Designing a minibinder against a Streptomyces DsbA family protein

The target was a DsbA family protein from Streptomyces.

Target sequence: MSDTDPARPVLDVWCALQCPDCRTALADLRALRDRFGDALEIRLRHFPLERHRHAHAAAQAAEEALAQGQGWPYAEAVLARTGELAERGELLLVEIARELGLDAEEMDTALIDGRHILIVDADQAEGKAIGVTGTPTYVIGGERLDGGKSQEGLRARIEEIAARLLDGRS

Starting binder sequence: DEEDEEEEKFYEKREPRRKEFLKKAIEEFLEVLAEYLRSDLKSEEEREEKRKELREAIQYIFRYAEYIEIFLEIKEKLKKKKKKQ

Co-folded model of the target and the binder:
Amino acid sequence: MSDTDPARPVLDVWCALQCPDCRTALADLRALRDRFGDALEIRLRHFPLERHRHAHAAAQAAEEALAQGQGWPYAEAVLARTGELAERGELLLVEIARELGLDAEEMDTALIDGRHILIVDADQAEGKAIGVTGTPTYVIGGERLDGGKSQEGLRARIEEIAARLLDGRS
Amino acid sequence: DEEDEEEEKFYEKREPRRKEFLKKAIEEFLEVLAEYLRSDLKSEEEREEKRKELREAIQYIFRYAEYIEIFLEIKEKLKKKKKKQ
């Protein structure tokens, strides 16, 4: 797929990185990547929940990891360890960066200097404005799909919309 | 133990830096506020820009205060562990 194609469909995934339901959603995201590859952009949108003590810091860390070229691998690693995140906070976030071969010192600095605070807050504000009330929530083709452990058929609906958008892209 | 020492060192090294950024955010807020109150802002665009700067400074202040609270909670947890040893 050409890197210069501006019409590439985007799936926005509104997510809190301390959220177990977002962890569960990773299997669906992996299946979507397997099916659509680079033709579908899957974009992480931050919606940290207030009850999750470290979710905002984790979102900032994911933005730094994205800046270093590993946004989703980092977010997935954090989601795999939500219990540890609850207990260890930012220490875990820096350790995960190191484990993935990222610049962990720069990660620590980014968490301290708050360089990504405004990006995370802007995502959260946008999510509220479009009606996001929980995570994960998906937006594709103008349609908002409320995810959760009980919403069957969600991946199939996302696949249907993505395929339709790709057929109309040429 | 070694894990507790590593955690303590991590937070102790970071605390002065976090407080420095909180101080900078408060100073920025005061500077922008003073400029907003004294400036002859000739357009709504200029007023909107200053309001945006004020909001951003407040967002930073809020987040740094929250993170300092988290640091204090973690330090108190580690102090209790040391007393038990």

All structures and effects on binding were predicted by a model, and none was measured.

Trial 1 combined R18->L in the binder's first helix with Y64->V in its second, and ranked worse than the starting design, which remained the parent (the best design so far). R18 had formed a salt bridge with target E90 and a hydrogen bond to the backbone of target L111, whereas leucine only grazed target I112. Valine gave up the tyrosine's packing and backbone hydrogen bond at target D113. Neither new side chain can donate a hydrogen bond, which may explain the result.

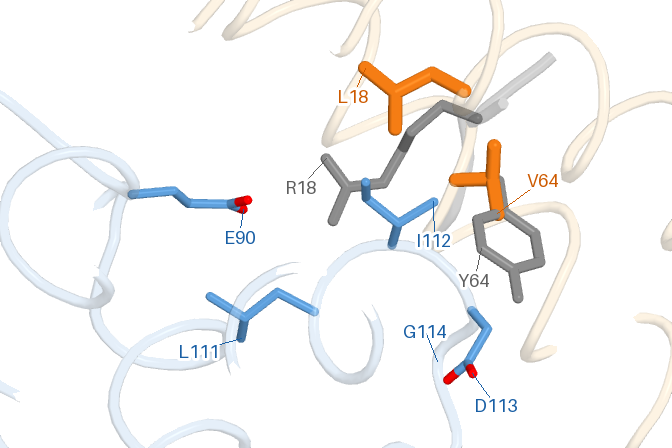
R18->L and Y64->V, with old side chains in gray, new ones in orange, and target E90, L111, I112, D113 and G114 in blue. These views use one predicted model apiece and draw its polar contacts as dashes; only those that persist from model to model count as bonds in the text.

Trial 2 made the substitutions R14->K and R63->M, and was inferior by the score. On the first helix, lysine kept the salt bridges to target E90 and D108 but no longer packed against them. On the second, methionine still lay against target H56 and I117, without the arginine's hydrogen bond to H56 or salt bridge to target D121. Each replacement preserved only part of what arginine did, and either could have been responsible.

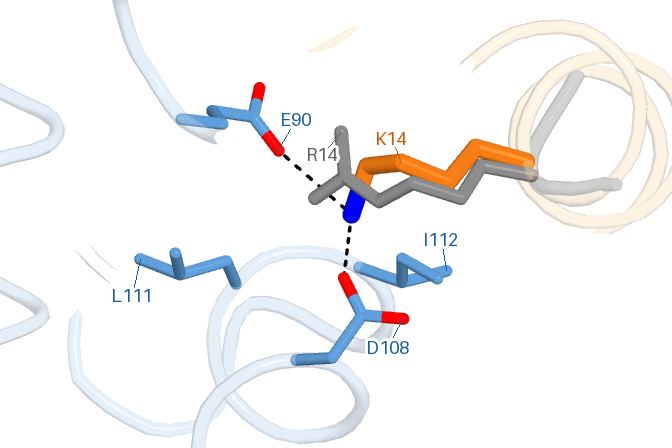
R14->K beside target E90, D108, L111 and I112.

In trial 3, F10->L with E69->Q ranked far worse. The ring of F10, on the first helix, had rested on target E90, L91, V94 and D108, while the smaller leucine reached only E90 and L91. Neighbouring binder Y11 also lost its hydrogen bond to the backbone of target R88. Since binder E69 had hardly met target R53, the reduced packing at position 10 was the likelier cause.

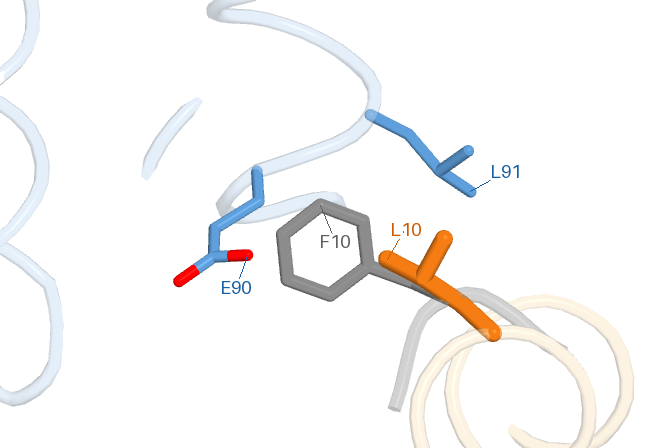
F10->L with target E90 and L91, the old binder overlaid on the new pose.

Trial 4 paired R14->S with R17->K, both in the first helix, and was expected to hurt greatly. Serine, short and uncharged, lost the salt bridges to target E90 and D108 and only brushed target I112. Lysine at position 17 leaned on I112 as arginine had. This suggested that the main cost lay in withdrawing a long, positive side chain from the target's two carboxylates.

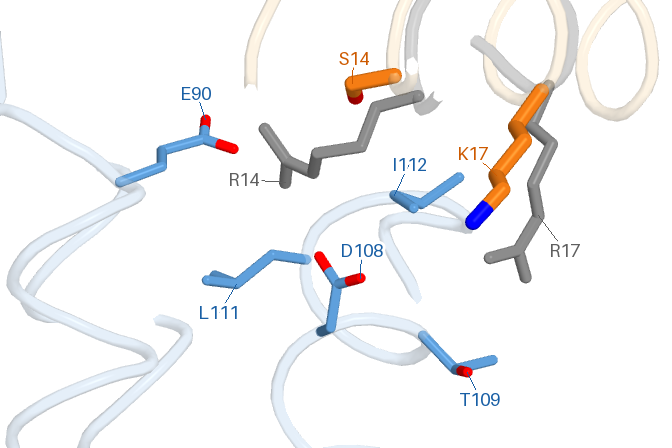
R14->S and R17->K near target E90, D108, T109 and I112.

Trial 5 introduced E56->Y and R63->Y in the second helix, and the variant ranked worse. Position 56 stayed against target L118. Y63 kept contact with target I117 but traded the arginine's bonds to target H56 and D121 for hydrogen bonds to target Q60 and E90. Meanwhile binder Y67 lost its own bonds to target H56 and Q60, so the new contacts may have come at the expense of existing ones.

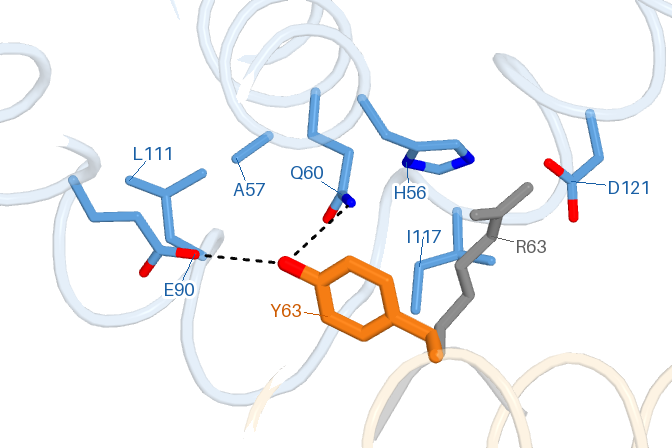
R63->Y among target H56, Q60, E90, I117 and D121.

Trial 6, R14->H with R63->Q, was far inferior by the score. The model could not place this binder reliably, so there were no new contacts to interpret. In the parent, these arginines had paired with target E90, D108 and D121. Histidine is mostly neutral and glutamine is uncharged, so both helices plausibly lost an electrostatic anchor at once.

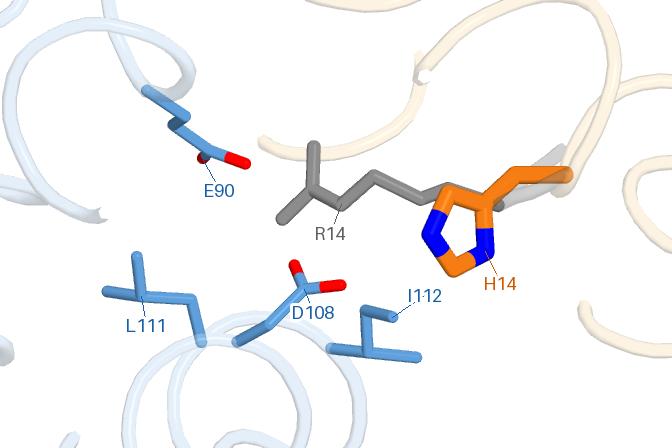
R14->H overlaid on the parent's pose, with target E90, D108, L111 and I112.

For trial 7 the substitutions were Y60->F and E73->D, both in the second helix, and the design ranked worse. Phenylalanine stayed on target I117 but exchanged target L118 for G114, and binder Y64 lost its contacts with target D113. Aspartate retained the salt bridge to target R53. Other contacts were gained, so the contacts gave no clear explanation.

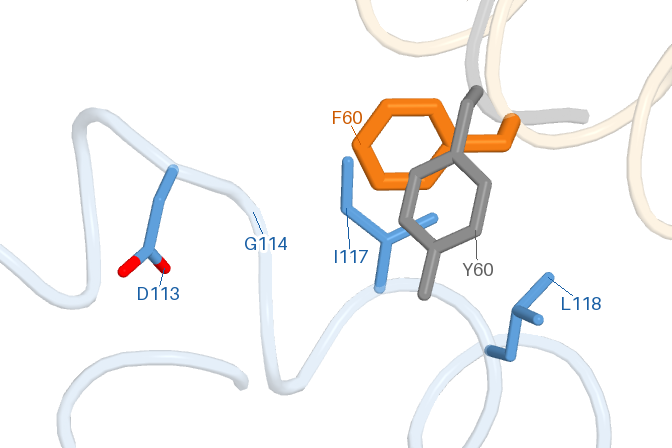
Y60->F beside target D113, G114, I117 and L118.

Y11->L and R63->Q, in trial 8, were expected to hurt considerably. Y11 had donated a hydrogen bond to the backbone of target R88, whereas leucine found no lasting partner. Q63 lay against target I117 and D121 but could not form the arginine's salt bridge, and binder Q59 lost its hydrogen bond to D121 too. Polar contacts thus disappeared from both helices, and the cost could not be divided between them.

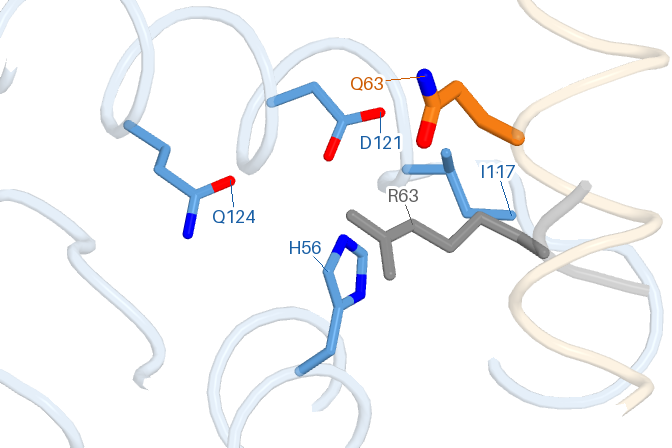
R63->Q with target H56, I117, D121 and Q124.

Trial 9 brought together R63->S and E73->L, and ranked worse than the parent. Serine hydrogen-bonded to target D121 but no longer covered target H56 and I117. Leucine at position 73 lost the salt bridge to target R53 and made no stable contact in its place. Binder R18 also lost its bonds to target E90 and L111, so the effect may have spread to the first helix.

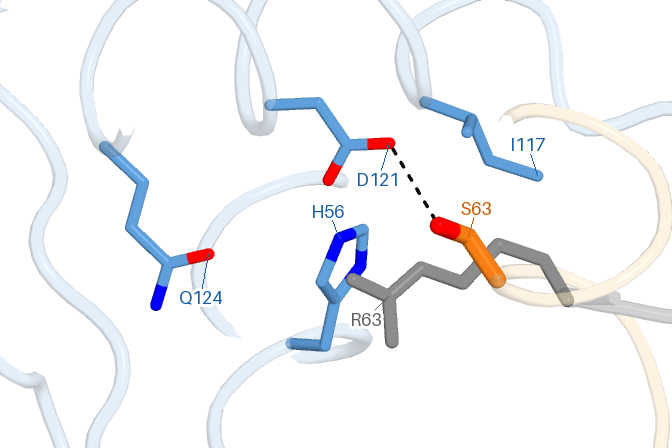
R63->S near target H56, I117, D121 and Q124.

Trial 10 tested E56->P with E69->D, and the ranking was essentially unchanged. Proline sat against target L118 as glutamate had, and position 69 remained at the fringe of target R53. Some contacts shifted elsewhere, but neither glutamate appeared essential. The starting design stayed the parent.

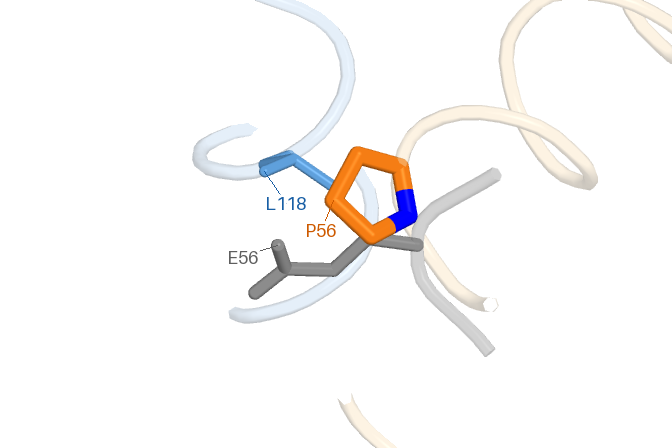
E56->P next to target L118.

In trial 11, Y11->F and R14->K gave a design that ranked far worse. Lacking the hydroxyl, phenylalanine could not bond to the backbone of target R88. K14 again kept the salt bridges to target E90 and D108 while packing less than arginine. The drop was larger than in trial 2, which shared R14->K, hinting that the Y11 hydroxyl mattered. However, trial 10 had lost the same hydrogen bond at no evident cost, so that bond alone was an incomplete explanation.

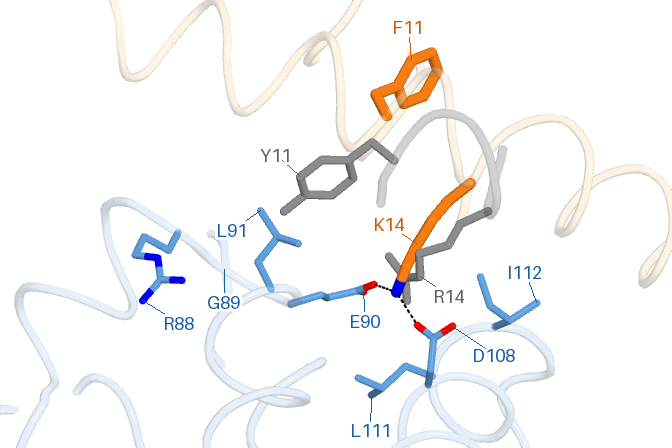
Y11->F and R14->K with target R88, E90, L91, D108 and I112.

Trial 12 combined E6->K with E69->Y and was superior by the score. E6, early in the first helix, had placed a negative charge near target E95, and lysine turned that repulsion into a salt bridge. Y69 had no persistent contact with the target, and binder Y67 lost its hydrogen bond to target H56. The charge reversal was therefore the probable source of the gain, although it was not tested alone. Both substitutions passed into the new parent.

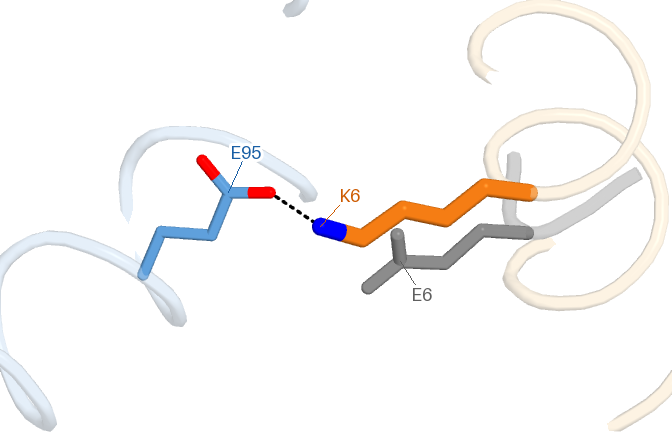
E6->K next to target E95.

Trial 13 added R18->M and E73->K to this parent, and the pair was expected to hurt. Methionine rested on target I112 but lost the salt bridge to target E90 and the hydrogen bond to the backbone of target L111, much as leucine had in trial 1. Lysine at position 73 carried the same charge as target R53, and that salt bridge vanished too. Either loss of polar pairing could have contributed.

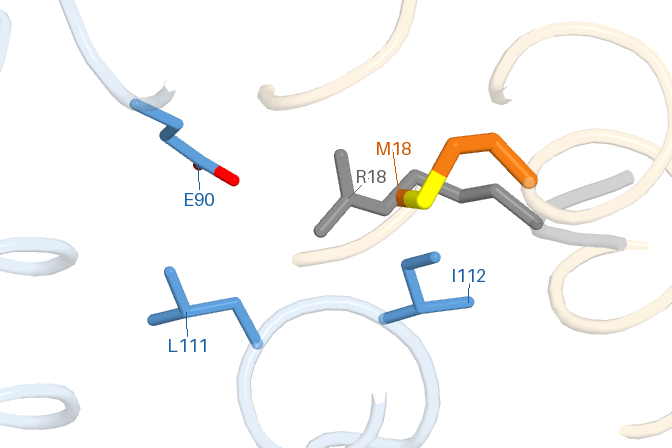
R18->M beside target E90, L111 and I112.

With E3->L and E7->M, trial 14 ranked better. Both positions lay near the start of the first helix. E3 had scarcely reached target R88, whereas leucine packed against it. Methionine kept the contact of E7 with target L91 and added R88, and binder K6 also settled against L91. An arginine's stem offers nonpolar surface, as a leucine does, which probably made hydrophobic partners suitable here. Both substitutions were carried forward.

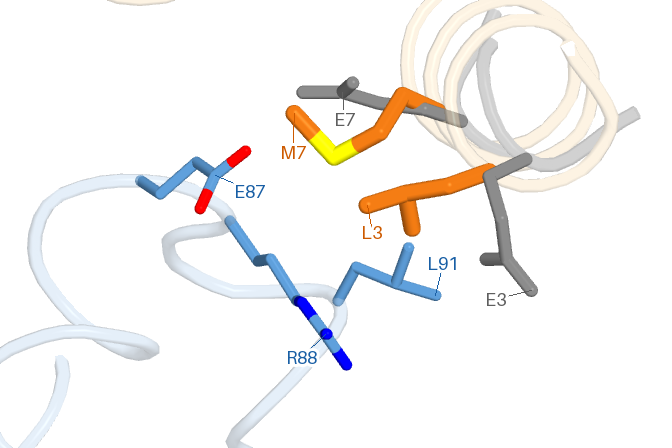
E3->L and E7->M near target E87, R88 and L91.

Trial 15 made R14->L and R18->K, and the result was far inferior to the parent by the score. No trustworthy arrangement of the complex emerged. Both arginines had formed salt bridges with target E90, and R14 with target D108 as well. Leucine could pair with neither carboxylate, consistent with the large drops when serine or histidine occupied position 14.

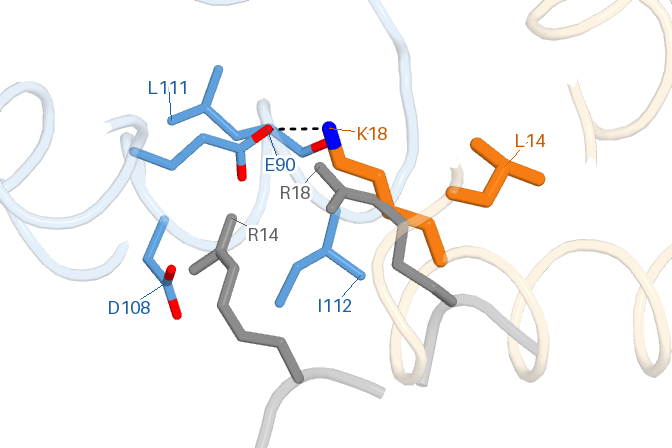
R14->L and R18->K with target E90, D108, L111 and I112.

Trial 16 paired R18->K with Y67->E, and ranked better. Lysine gave up the salt bridge to target E90 but hydrogen-bonded to the backbones of target L111 and I112 and packed against I112. On the second helix, E67 kept a hydrogen bond to target Q60, though it sat near the like charge of target E90. Elsewhere, binder R17 gained a salt bridge to target D108, and binder Y64 and F71 gained packing on target I117 and E90 respectively, while binder R63 lost its polar bonds to target H56 and D121.

These mixed changes pointed to no single cause. They did suggest that backbone hydrogen bonding, which leucine and methionine side chains cannot offer, mattered more at position 18 than the salt bridge, and that R14->L was the main liability in trial 15. This variant became the parent.

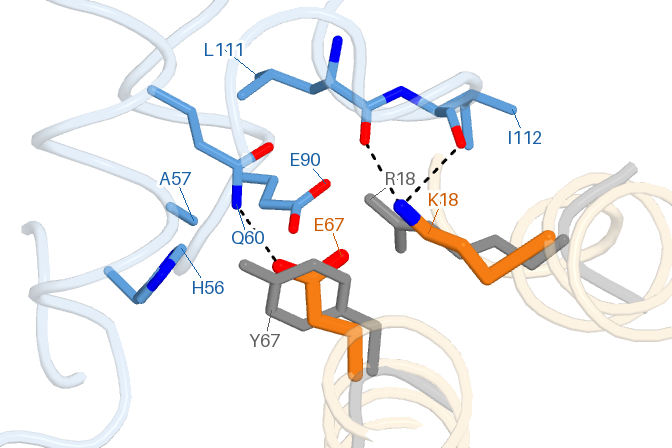
R18->K and Y67->E among target H56, Q60, E90, L111 and I112.

In trial 17, R17->Q with K77->E ranked about level with the parent. Glutamine stayed against target I112 but lost the salt bridge to target D108. Binder position 77, previously without a stable partner, gained one to target R53. The two changes may have cancelled, and neither was kept.

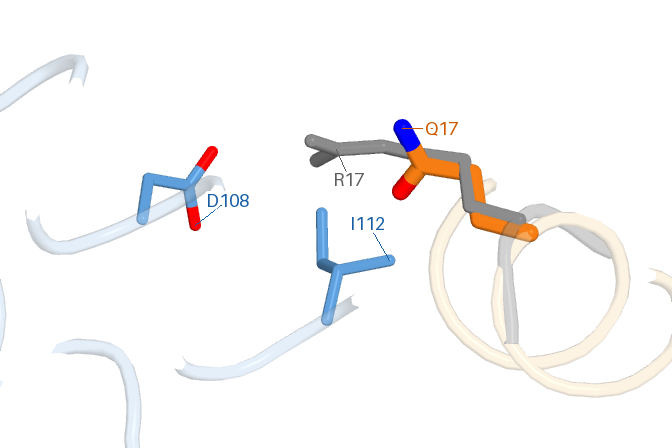
R17->Q beside target D108 and I112.

The best design overall came from trial 16 and ranked far better than the start, with a confidently predicted interface. It carried E3->L, E6->K, E7->M, R18->K, Y67->E and E69->Y.

Final sequence: DELDEKMEKFYEKREPRKKEFLKKAIEEFLEVLAEYLRSDLKSEEEREEKRKELREAIQYIFRYAEEIYIFLEIKEKLKKKKKKQ

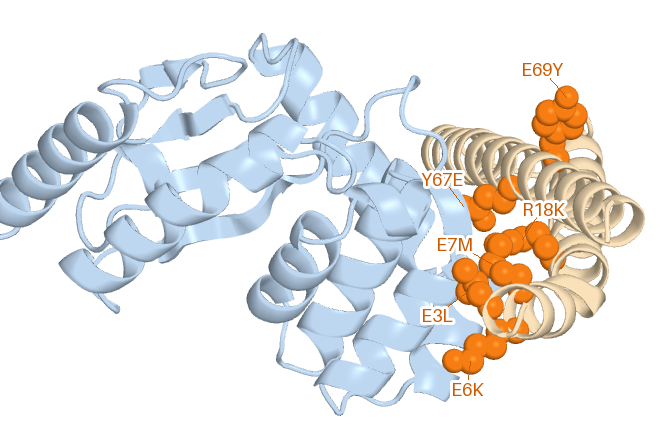
The final complex, with the target in pale blue, the binder in pale orange and side chains that differ from the start as orange spheres.

Because substitutions always came in pairs, the preferences at single positions remained inferences. On the binder's first helix, the predictions most consistently favored arginine at 14, bridging target E90 and D108. They also favored a large aromatic ring at 10 over target L91 and V94, tyrosine at 11 reaching the backbone of target R88, and a positive hydrogen-bond donor at 18 facing the backbone around target L111. Near the start of that helix, they preferred hydrophobic side chains at 3 and 7 against target R88 and L91, and lysine over glutamate at 6 near target E95, although that salt bridge was not among the final design's contacts.

On the second helix, the predictions favored keeping tyrosines at 60 and 64 over target D113, I117 and L118, arginine at 63 along target H56 and I117, and glutamate at 73 opposite target R53. Binder positions 56 and 69 appeared more tolerant, and 67 accepted a glutamate that still bonded to target Q60. The changes to avoid were removing the positive charge at 14, shrinking the ring at 10, replacing the arginine at 63, and putting nonpolar side chains where the binder hydrogen-bonded to the target's backbone.